# Reading a Thioredoxin Surface, One Replacement at a Time

Start with a tryptophan. It sits beside a cysteine in the active-site loop of our target, thioredoxin from Thorarchaeota archaeon, and it offers a binder a broad aromatic face. Thioredoxins are well known for using a pair of cysteines to reduce disulfide bonds in other proteins.

Here is the target, thioredoxin: MVSDLSPEEIEKKIVETNILFVDAWAPWCGPCLALGPILEELENKYADDDDISFVKINTQEHRSFAAANNIVAIPCVLVYKDGKPAEVNEENPRTGEKQVTDRIIGLRPAEYYEDVIEQLL

That tryptophan is Trp28, next to Cys29. Around it lay Gly30 and Pro31, the loop from Val72 to Pro75, a strand-and-loop stretch with Ile105, Gly106 and Leu107, and a charged outlier, Arg94.

The binder was a small helical protein of 94 residues, and this was the first lead: SNFLEEEIEELGDRNLREFYKRNKDLFEQSEELMNDLGEILREYRRSGKEENRRIRRKLREFFRKFDEKFPNKDIIADHLYFHLEWLLDERDRQ

Computed backbone of the complex, before any changes:
């Protein structure tokens, strides 16, 4: 089960985990709720890998976290590598342009996350 | 309120309502884009999945104009894009 954490708990997780995904969500956000089962499945798939973790944070309960991380809309999954914002290479799905990002915007399938993990390992 | 805001309220989608509230000043800079998106949402609301392909074509044109008008607002455009695609995908599955 993907743990719903406080900002302080997330900061600790960032420094403890090689690859961390932080799911910023809210109860009213339909696509956020659709993302939940996808991340649960990914957590189960990587359960034996201490280097990879998934957590979530309720932005309705933690508005300061959203502001501090420039989260302007949800779903938004922040990606950390070795205690720092990750440098994920992707093709922007809307424009087709290659870009580097530290976050995953919008609802994506499990395969996308698997590709990000492969890139960052 | 304006046409886009009214269509968002009629749709009853809280994600779009919160997104619009946060970005209202940006949308108010272009009456054309507000009207274009409002018309797309109205068409979505008044149709079923058989119109999704046509609606996707209109969304592609909308985002082309949006990117031309606001070339430094990719993150905002991306969030809107993914949510609208999610709405269409959900309807395709019905």
């Amino acid at each position: 089960m993907v743990s719903d954490l406080s900002p302080e708990e997330i900061e600790k997780k960032i420094v403890e985990t090689n690859i961390l995904f932080v799911d910023a969500w809210a109860p009213w956000c339909g696509p956020c709720l659709a993302l939940g089962p996808i991340l649960e499945e990914l957590e189960n798939k990587y359960a034996d890998d201490d280097d990879i973790s998934f957590v979530k944070i309720n932005t309705q309960e933690h508005r300061s976290f959203a502001a501090a991380n420039n989260i302007v809309a949800i779903p938004c999954v922040l990606v950390y590598k070795d205690g720092k914002p990750a440098e994920v290479n992707e093709e922007n799905p809307r424009t087709g342009e290659k870009q580097v990002t530290d976050r995953i915007i919008g609802l994506r399938p499990a395969e996308y996350y698997e590709d990000v993990i492969e890139q960052l390992l | 309120s304006n046409f886009l805001e009214e269509e968002i309220e009629e749709l009853g989608d809280r994600n779009l309502r919160e997104f619009y509230k946060r970005n209202k000043d940006l949308f108010e800079q272009s009456e054309e884009l507000m009207n274009d998106l409002g018309e797309i949402l109205r068409e979505y609301r008044r149709s079923g999945k058989e119109e999704n392909r046509r609606i996707r074509r209109k969304l592609r044109e909308f985002f082309r104009k949006f990117d031309e008008k606001f070339p430094n607002k990719d993150i905002i455009a991306d969030h809107l894009y993914f949510h609208l695609e999610w709405l269409l995908d959900e309807r395709d599955r019905q």

Its helix 2 faced Trp28 and the Val72 loop. Helices 4 and 5 covered Arg94, Ile105 and Pro31. Every structure and every verdict you will hear about was computed, not measured, and any of them may be mistaken.

## Round 1: Asp67Gln and Ala77Asp

The predicted consequence of Asp67Gln plus Ala77Asp was much weaker binding, so the current lead stayed as it was. In that lead, binder Asp67 on helix 4 formed a salt bridge with target Arg94, and Ala77 on helix 5 packed against the same arginine. The double variant gave no pose reliable enough to read new contacts from. Glutamine carries no charge, so it could not have kept the salt bridge, which may be part of the story. The two replacements were not separated.

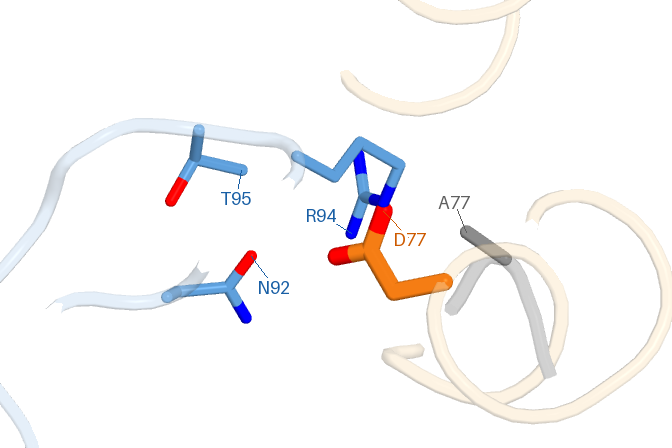
Ala77Asp laid onto the earlier design's pose, with the old side chain gray, the new one orange, and target residues Asn92, Arg94 and Thr95 blue. The close-ups each come from a single predicted structure, whose polar contacts are dashed; the description keeps to bonds found in a majority of the models.

## Round 2: Phe63Tyr and Asp78Gln

Phe63Tyr with Asp78Gln was predicted to weaken binding severely, and the lead did not change. Binder Phe63, on helix 4, had packed on target Arg94. Asp78, on helix 5, had done more: a hydrogen bond to Asn92, a salt bridge with Arg94 and packing against Ile105. No dependable pose came back for the pair. Losing the negative charge at 78 probably hurt, since glutamine cannot pair with Arg94 as an ion, but the share owed to Phe63Tyr is unknown.

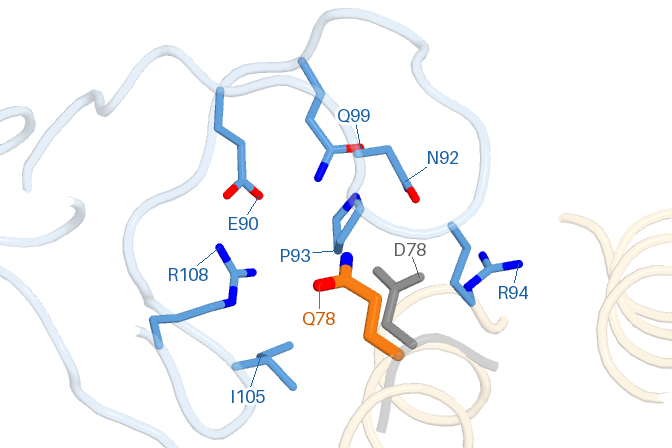
Asp78Gln, drawn with target residues including Asn92, Arg94 and Ile105.

## Round 3: Asn15Tyr

The modelled binding verdict on Asn15Tyr in the binder: far worse. The lead was kept. Asn15, on helix 2, packed on target Trp28 and Cys29 and used its side chain to hydrogen-bond to the backbone of Ile74. Tyr15 was modelled keeping all of that, and binder Trp86 even gained packing on Leu107. What disappeared was the hydrogen bond from binder Arg22 to the backbone of Val72. Perhaps the bulkier tyrosine disturbed its surroundings, though one lost bond hardly accounts for so large a drop.

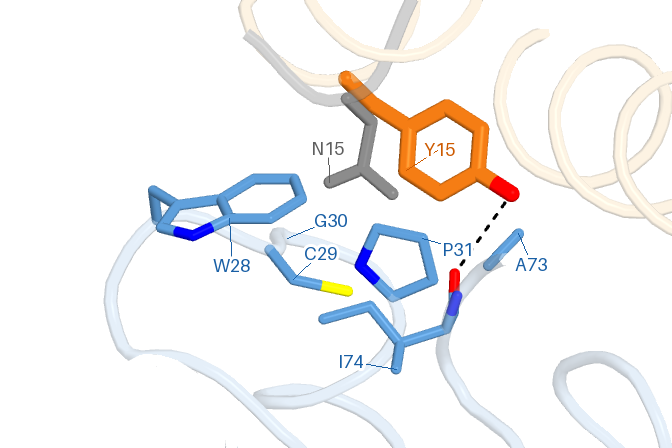
Asn15Tyr, drawn with target residues including Trp28, Cys29 and Ile74.

## Round 4: Asp78Gly and Tyr81Glu

For Asp78Gly and Tyr81Glu together, the predicted-affinity flag pointed sharply down, and the lead held its place. Binder Asp78 had its contacts with Asn92, Arg94 and Ile105, while Tyr81, also on helix 5, packed on Arg94. In the new model the binder sat differently on the target. Gly78 made only marginal contact with target Arg63 and Ala67, and Glu81 formed a salt bridge with Arg63. Glycine has no side chain with which to replace aspartate's charge, which may have helped to loosen the original arrangement. The pair leaves each replacement's share open.

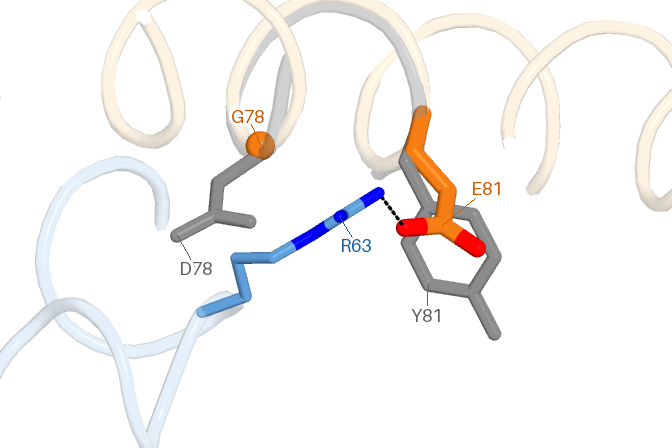
Asp78Gly and Tyr81Glu, with the old binder laid onto the new pose and target residue Arg63 drawn.

## Round 5: Glu18Asp and Ala77Phe

Glu18Asp with Ala77Phe, compared with the current lead, was predicted to reduce affinity for the target by a wide margin. Nothing was carried forward. Binder Glu18, on helix 2, packed on target Trp28, and Ala77 lay against Arg94. Again no trustworthy pose emerged, so there were no new contacts to compare. Phenylalanine is far larger than alanine and may not have fitted beside Arg94, but aspartate's shorter reach at 18 is an equally open suspect.

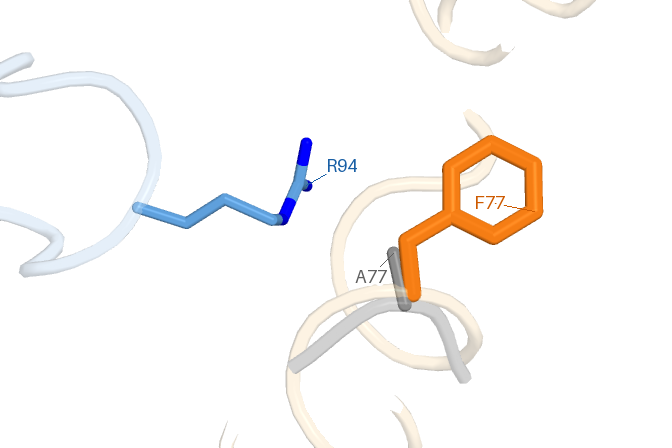
Ala77Phe, drawn with target residue Arg94.

## Round 6: Phe63Met and His79Arg

The expected consequence of Phe63Met and His79Arg was greatly weakened binding, and the lead remained unchanged. We have met Phe63 and its packing on target Arg94. His79, on helix 5, packed on Ala73 and Ile105. The modelling offered no confident placement for this variant. Arginine is longer than histidine and carries a full positive charge, a doubtful match for an alanine and an isoleucine. Whether that mattered more than the change at 63 could not be told from this round.

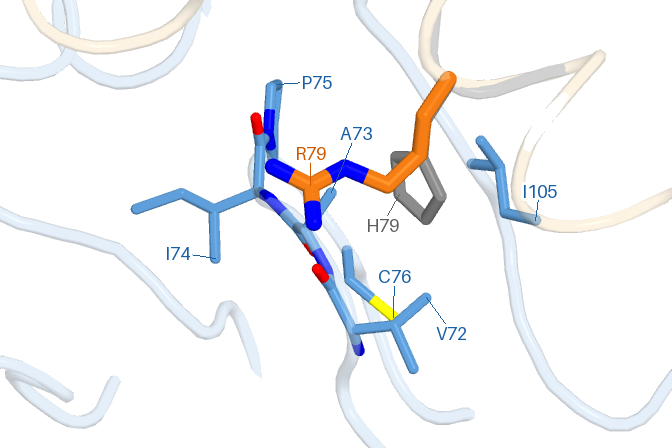
His79Arg laid onto the earlier design's pose, drawn with target residues including Ala73 and Ile105.

## Round 7: Arg14Tyr and Ala77Trp

Arg14Tyr combined with Ala77Trp was predicted to weaken binding badly, leaving the lead in place. Binder Arg14, on helix 2, packed on target Trp28, and Ala77 packed on Arg94. As no believable pose was produced, the fate of both contacts is unknown. Tryptophan brings much more bulk than alanine, so crowding at 77 is a reasonable suspicion, but only that, because position 14 changed as well.

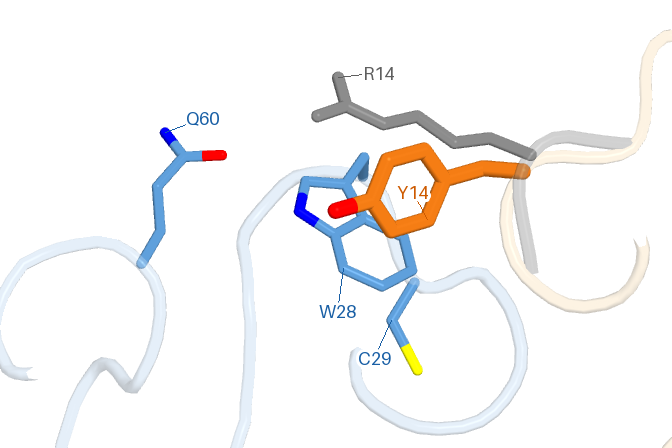
Arg14Tyr laid onto the earlier design's pose, drawn with target residues Trp28, Cys29 and Gln60.

## Round 8: Glu18Ser

The computed binding verdict on Glu18Ser in the binder: much worse. The lead stood. This time position 18 changed alone. Glutamate had packed on target Trp28, and serine hardly reached it. The likely reason is size: serine is too short to cover the tryptophan as glutamate did.

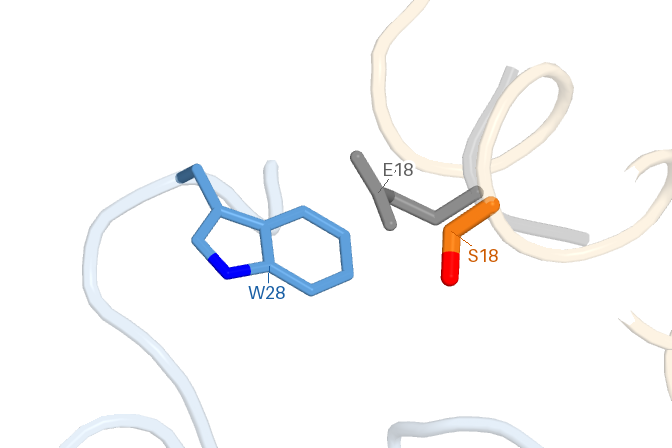
Glu18Ser, drawn with target residue Trp28.

## Round 9: Glu18Trp and Phe82Val

With Glu18Trp and Phe82Val in place, the predicted-affinity flag was down, a plain loss rather than a collapse. The lead was retained. Trp18 kept its packing on target Trp28 and added Ala66, Ile71, Val72 and Ala73. On helix 5, Phe82 had packed on Pro93, Ile105, Gly106 and Arg108, and the smaller Val82 lost only Arg108. Elsewhere, binder His79 gained Val72 and Tyr81 gained Pro93, while Arg22 lost its hydrogen bond to the Val72 backbone and Asp78 its packing on Ile105. More contacts did not mean better predicted binding. The lost polar bond may have counted, but the two replacements cannot be untangled.

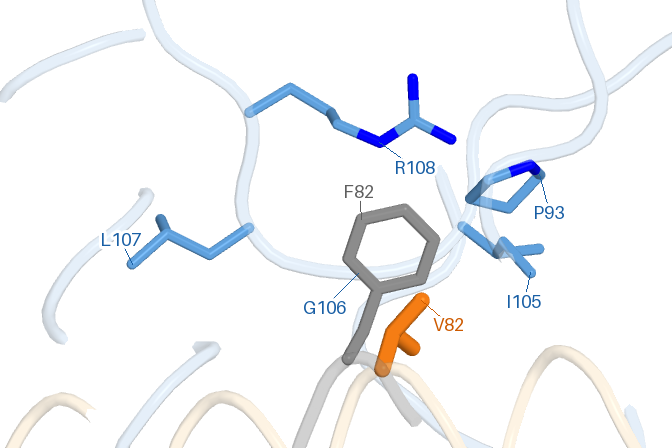
Phe82Val, drawn with target residues including Pro93, Ile105, Gly106 and Arg108.

## Round 10: Trp86Tyr

Trp86Tyr, compared with the current lead, was predicted to enhance affinity for the target, a clear gain. It became the new lead, so Tyr86 was carried forward. Trp86, near the end of helix 5, had packed on target Gly30 and Pro31. Tyr86 kept both and added Leu107, while binder Asn15 picked up packing on Pro31. Tyrosine is the smaller aromatic, and it may simply have settled better against this glycine and proline.

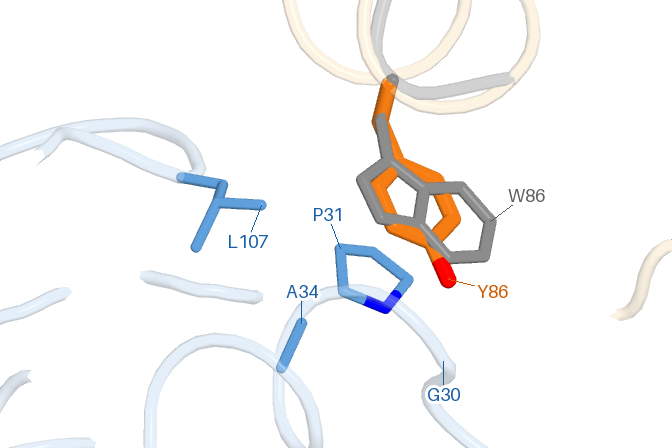
Trp86Tyr, drawn with target residues Gly30, Pro31, Ala34 and Leu107.

## Round 11: Phe82Leu and Glu85Gln

The predicted consequence of Phe82Leu and Glu85Gln was essentially preserved binding. The lead, with Tyr86, was not replaced. Leu82 held on to target Pro93, Ile105 and Gly106 but let go of Arg108. Position 85 had no steady contact with the target before or after. Asn15 lost its packing on Cys29, and Asp78 lost Ile105. Leucine is still greasy enough for this patch, which probably explains the small effect.

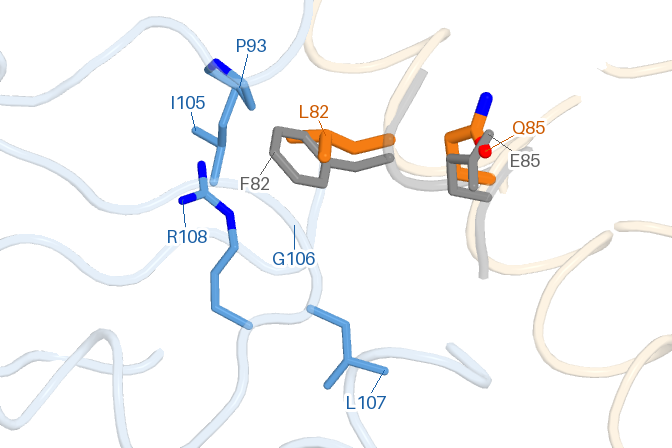
Phe82Leu, from the variant that also carried Glu85Gln, drawn with target residues including Pro93, Ile105, Gly106 and Arg108.

## Round 12: Phe82Leu

Phe82Leu by itself had next to no predicted effect on binding, and the lead stayed put. The contacts shifted just as in the previous round: Leu82 kept Pro93, Ile105 and Gly106 without Arg108, Asn15 dropped Cys29, and Asp78 dropped Ile105. On this evidence, the hydrophobic character of the side chain seemed to matter more here than its aromatic ring.

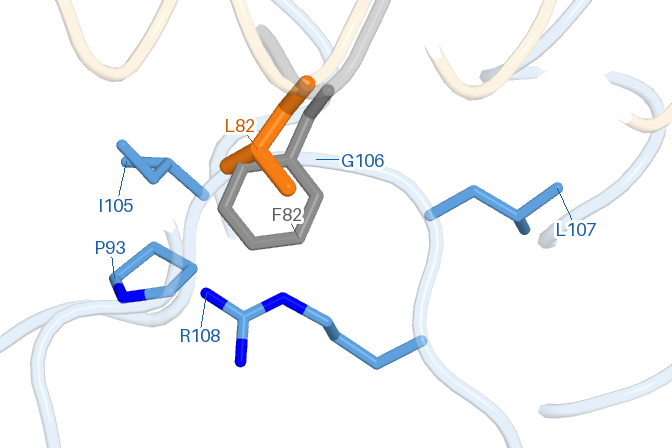
Phe82Leu as a single replacement, drawn with target residues including Pro93, Ile105, Gly106 and Arg108.

## Round 13: Arg14Gly and Phe82Leu

The predicted binding verdict on Arg14Gly with Phe82Leu in the binder: worse. The Tyr86 lead continued. Gly14 scarcely met target Trp28, where Arg14 had packed. Leu82 behaved as before, Arg22 lost its packing on Val72, and Asp78 again lost Ile105. Since Phe82Leu alone had been close to neutral, the loss points to Arg14Gly, probably because glycine has no side chain to lay against the tryptophan.

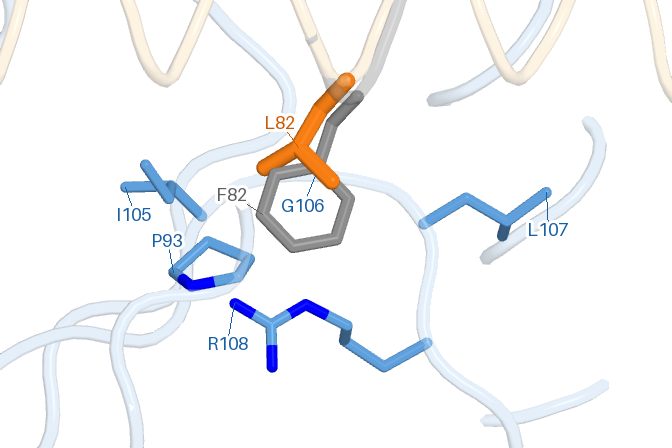
Phe82Leu, from the variant that also carried Arg14Gly, drawn with target residues including Pro93, Ile105, Gly106 and Arg108.

## Round 14: Asn23Gln and Phe82Leu

For Asn23Gln and Phe82Leu, the predicted-affinity flag was up, a clear improvement. Both joined Tyr86 in the new lead. Leu82 packed on target Pro93, Ile105 and Gly106, and Asp78 lost its packing on Ile105. Position 23, on helix 2, had no steady contact with the target in either form. Phe82Leu alone had been about neutral, so the gain seems to depend on Gln23, though Asn23Gln was never tried alone. The contacts do not explain how it would help.

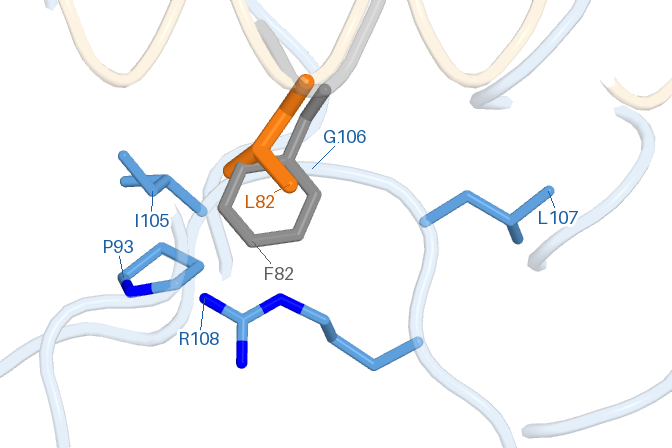
Phe82Leu, from the variant that also carried Asn23Gln, drawn with target residues including Pro93, Ile105, Gly106 and Arg108.

## Round 15: Glu18Ser

Glu18Ser, compared with the current lead, was predicted to reduce affinity for the target, and it was not adopted. This was the same replacement as in round 8, now in the improved background. Once more serine made only slight contact with Trp28, and binder Ile75 also lost its packing on Ile105. Too short a side chain remains the simplest reading.

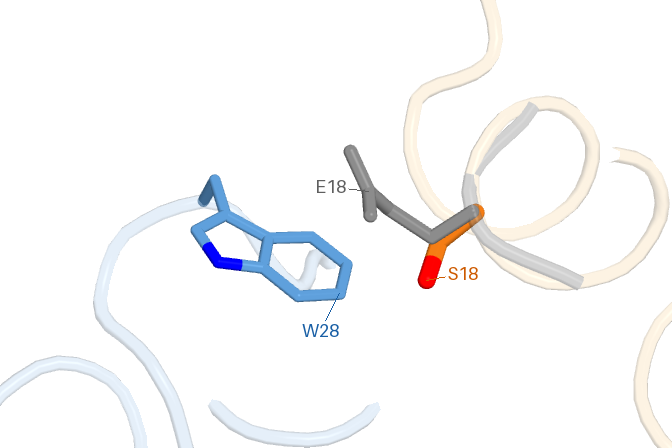
Glu18Ser in the later lead, drawn with target residue Trp28.

## Round 16: Phe63Met

The modelled consequence of Phe63Met was strongly weakened binding, so the lead kept Phe63. Met63 still packed on target Arg94, but Ile75 lost its contact with Ile105. Methionine is hydrophobic yet has no aromatic ring, and a ring can interact favorably with a positive charge. That may be what was missed here.

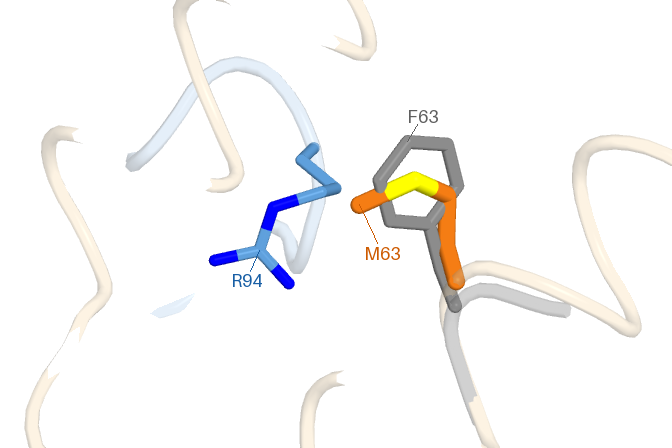
Phe63Met, drawn with target residue Arg94.

## Round 17: Arg14Glu and Tyr86Trp

Arg14Glu with Tyr86Trp was predicted to weaken binding, and the lead was left alone. Glu14 still packed on target Trp28. Trp86 kept Gly30 and Pro31 but lost Leu107, the contact that had arrived with tyrosine. That fits round 10, where tyrosine was favored over tryptophan, although the reversed charge at 14 may have contributed too.

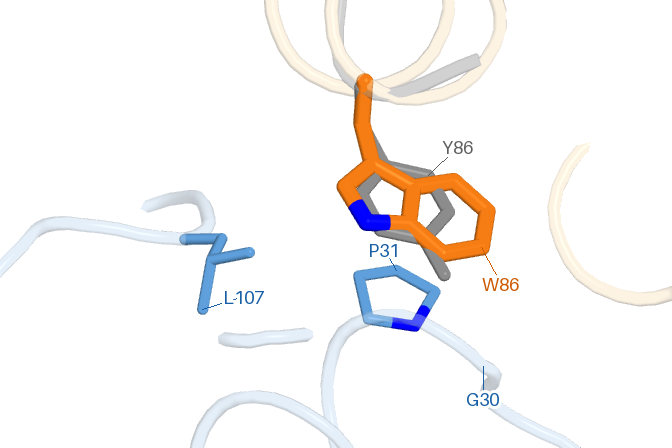
Tyr86Trp, drawn with target residues Gly30, Pro31 and Leu107.

## Round 18: Glu18Tyr

The computed binding verdict on Glu18Tyr in the binder: far worse. The lead was unchanged. Tyr18 missed Trp28 and only grazed Val72 and Ala73. Asn15 lost Cys29 and Pro31, and Asp74, on helix 5, lost its salt bridge with Arg94. The bulky ring probably did not fit where glutamate had lain.

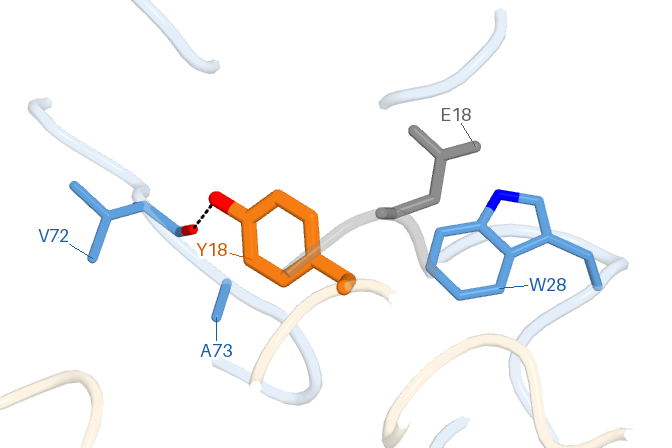
Glu18Tyr, drawn with target residues Trp28, Val72 and Ala73.

## The overall best

The best design was the lead from round 14, carrying Asn23Gln, Phe82Leu and Trp86Tyr. It was predicted to bind far better than the starting design, and here it is: SNFLEEEIEELGDRNLREFYKRQKDLFEQSEELMNDLGEILREYRRSGKEENRRIRRKLREFFRKFDEKFPNKDIIADHLYLHLEYLLDERDRQ

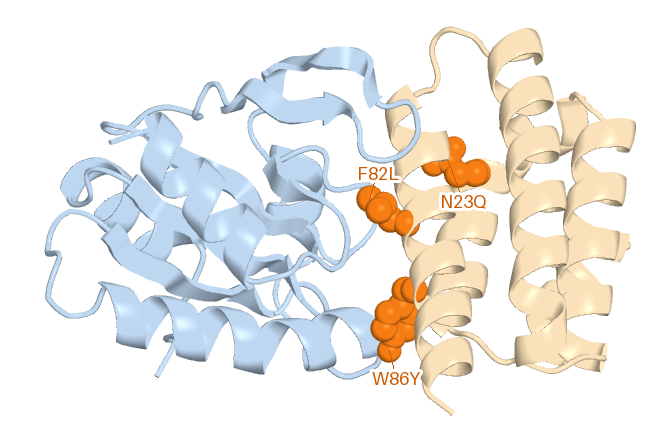
The whole final complex, with the target pale blue, the binder pale orange, and the side chains that differ from the start shown as orange spheres.

## What this target wants from a binder

The predictions favor a helix laid across Trp28. Position 18 wants glutamate: serine fell short twice, and tyrosine lost the contact. Position 14 needs a real side chain, and arginine is the safest choice, with glycine the likely culprit in its pair. Asparagine at 15 suits the Ile74 backbone, and tyrosine there was costly.

Arg94 asks for negative charge and an aromatic neighbor. Asp67, Asp74 and Asp78 supplied the charge, and Phe63 was clearly preferred over methionine. Changes at 67 and 78 came only in losing pairs, so their individual weight is unproven. The same caution covers Ala77, where aspartate, phenylalanine and tryptophan all appeared in poor pairs. Keeping it small is the prudent course.

Around Pro93, Ile105 and Gly106, position 82 wants a hydrophobic side chain, and leucine served about as well as phenylalanine. Against Gly30, Pro31 and Leu107, position 86 favors tyrosine over tryptophan. Glutamine at 23 looks helpful for reasons the contacts do not show.

What should you avoid? The predictions warn against stripping side chains from the Trp28 face, giving up acids near Arg94, and trusting added bulk or extra contacts to bring tighter binding.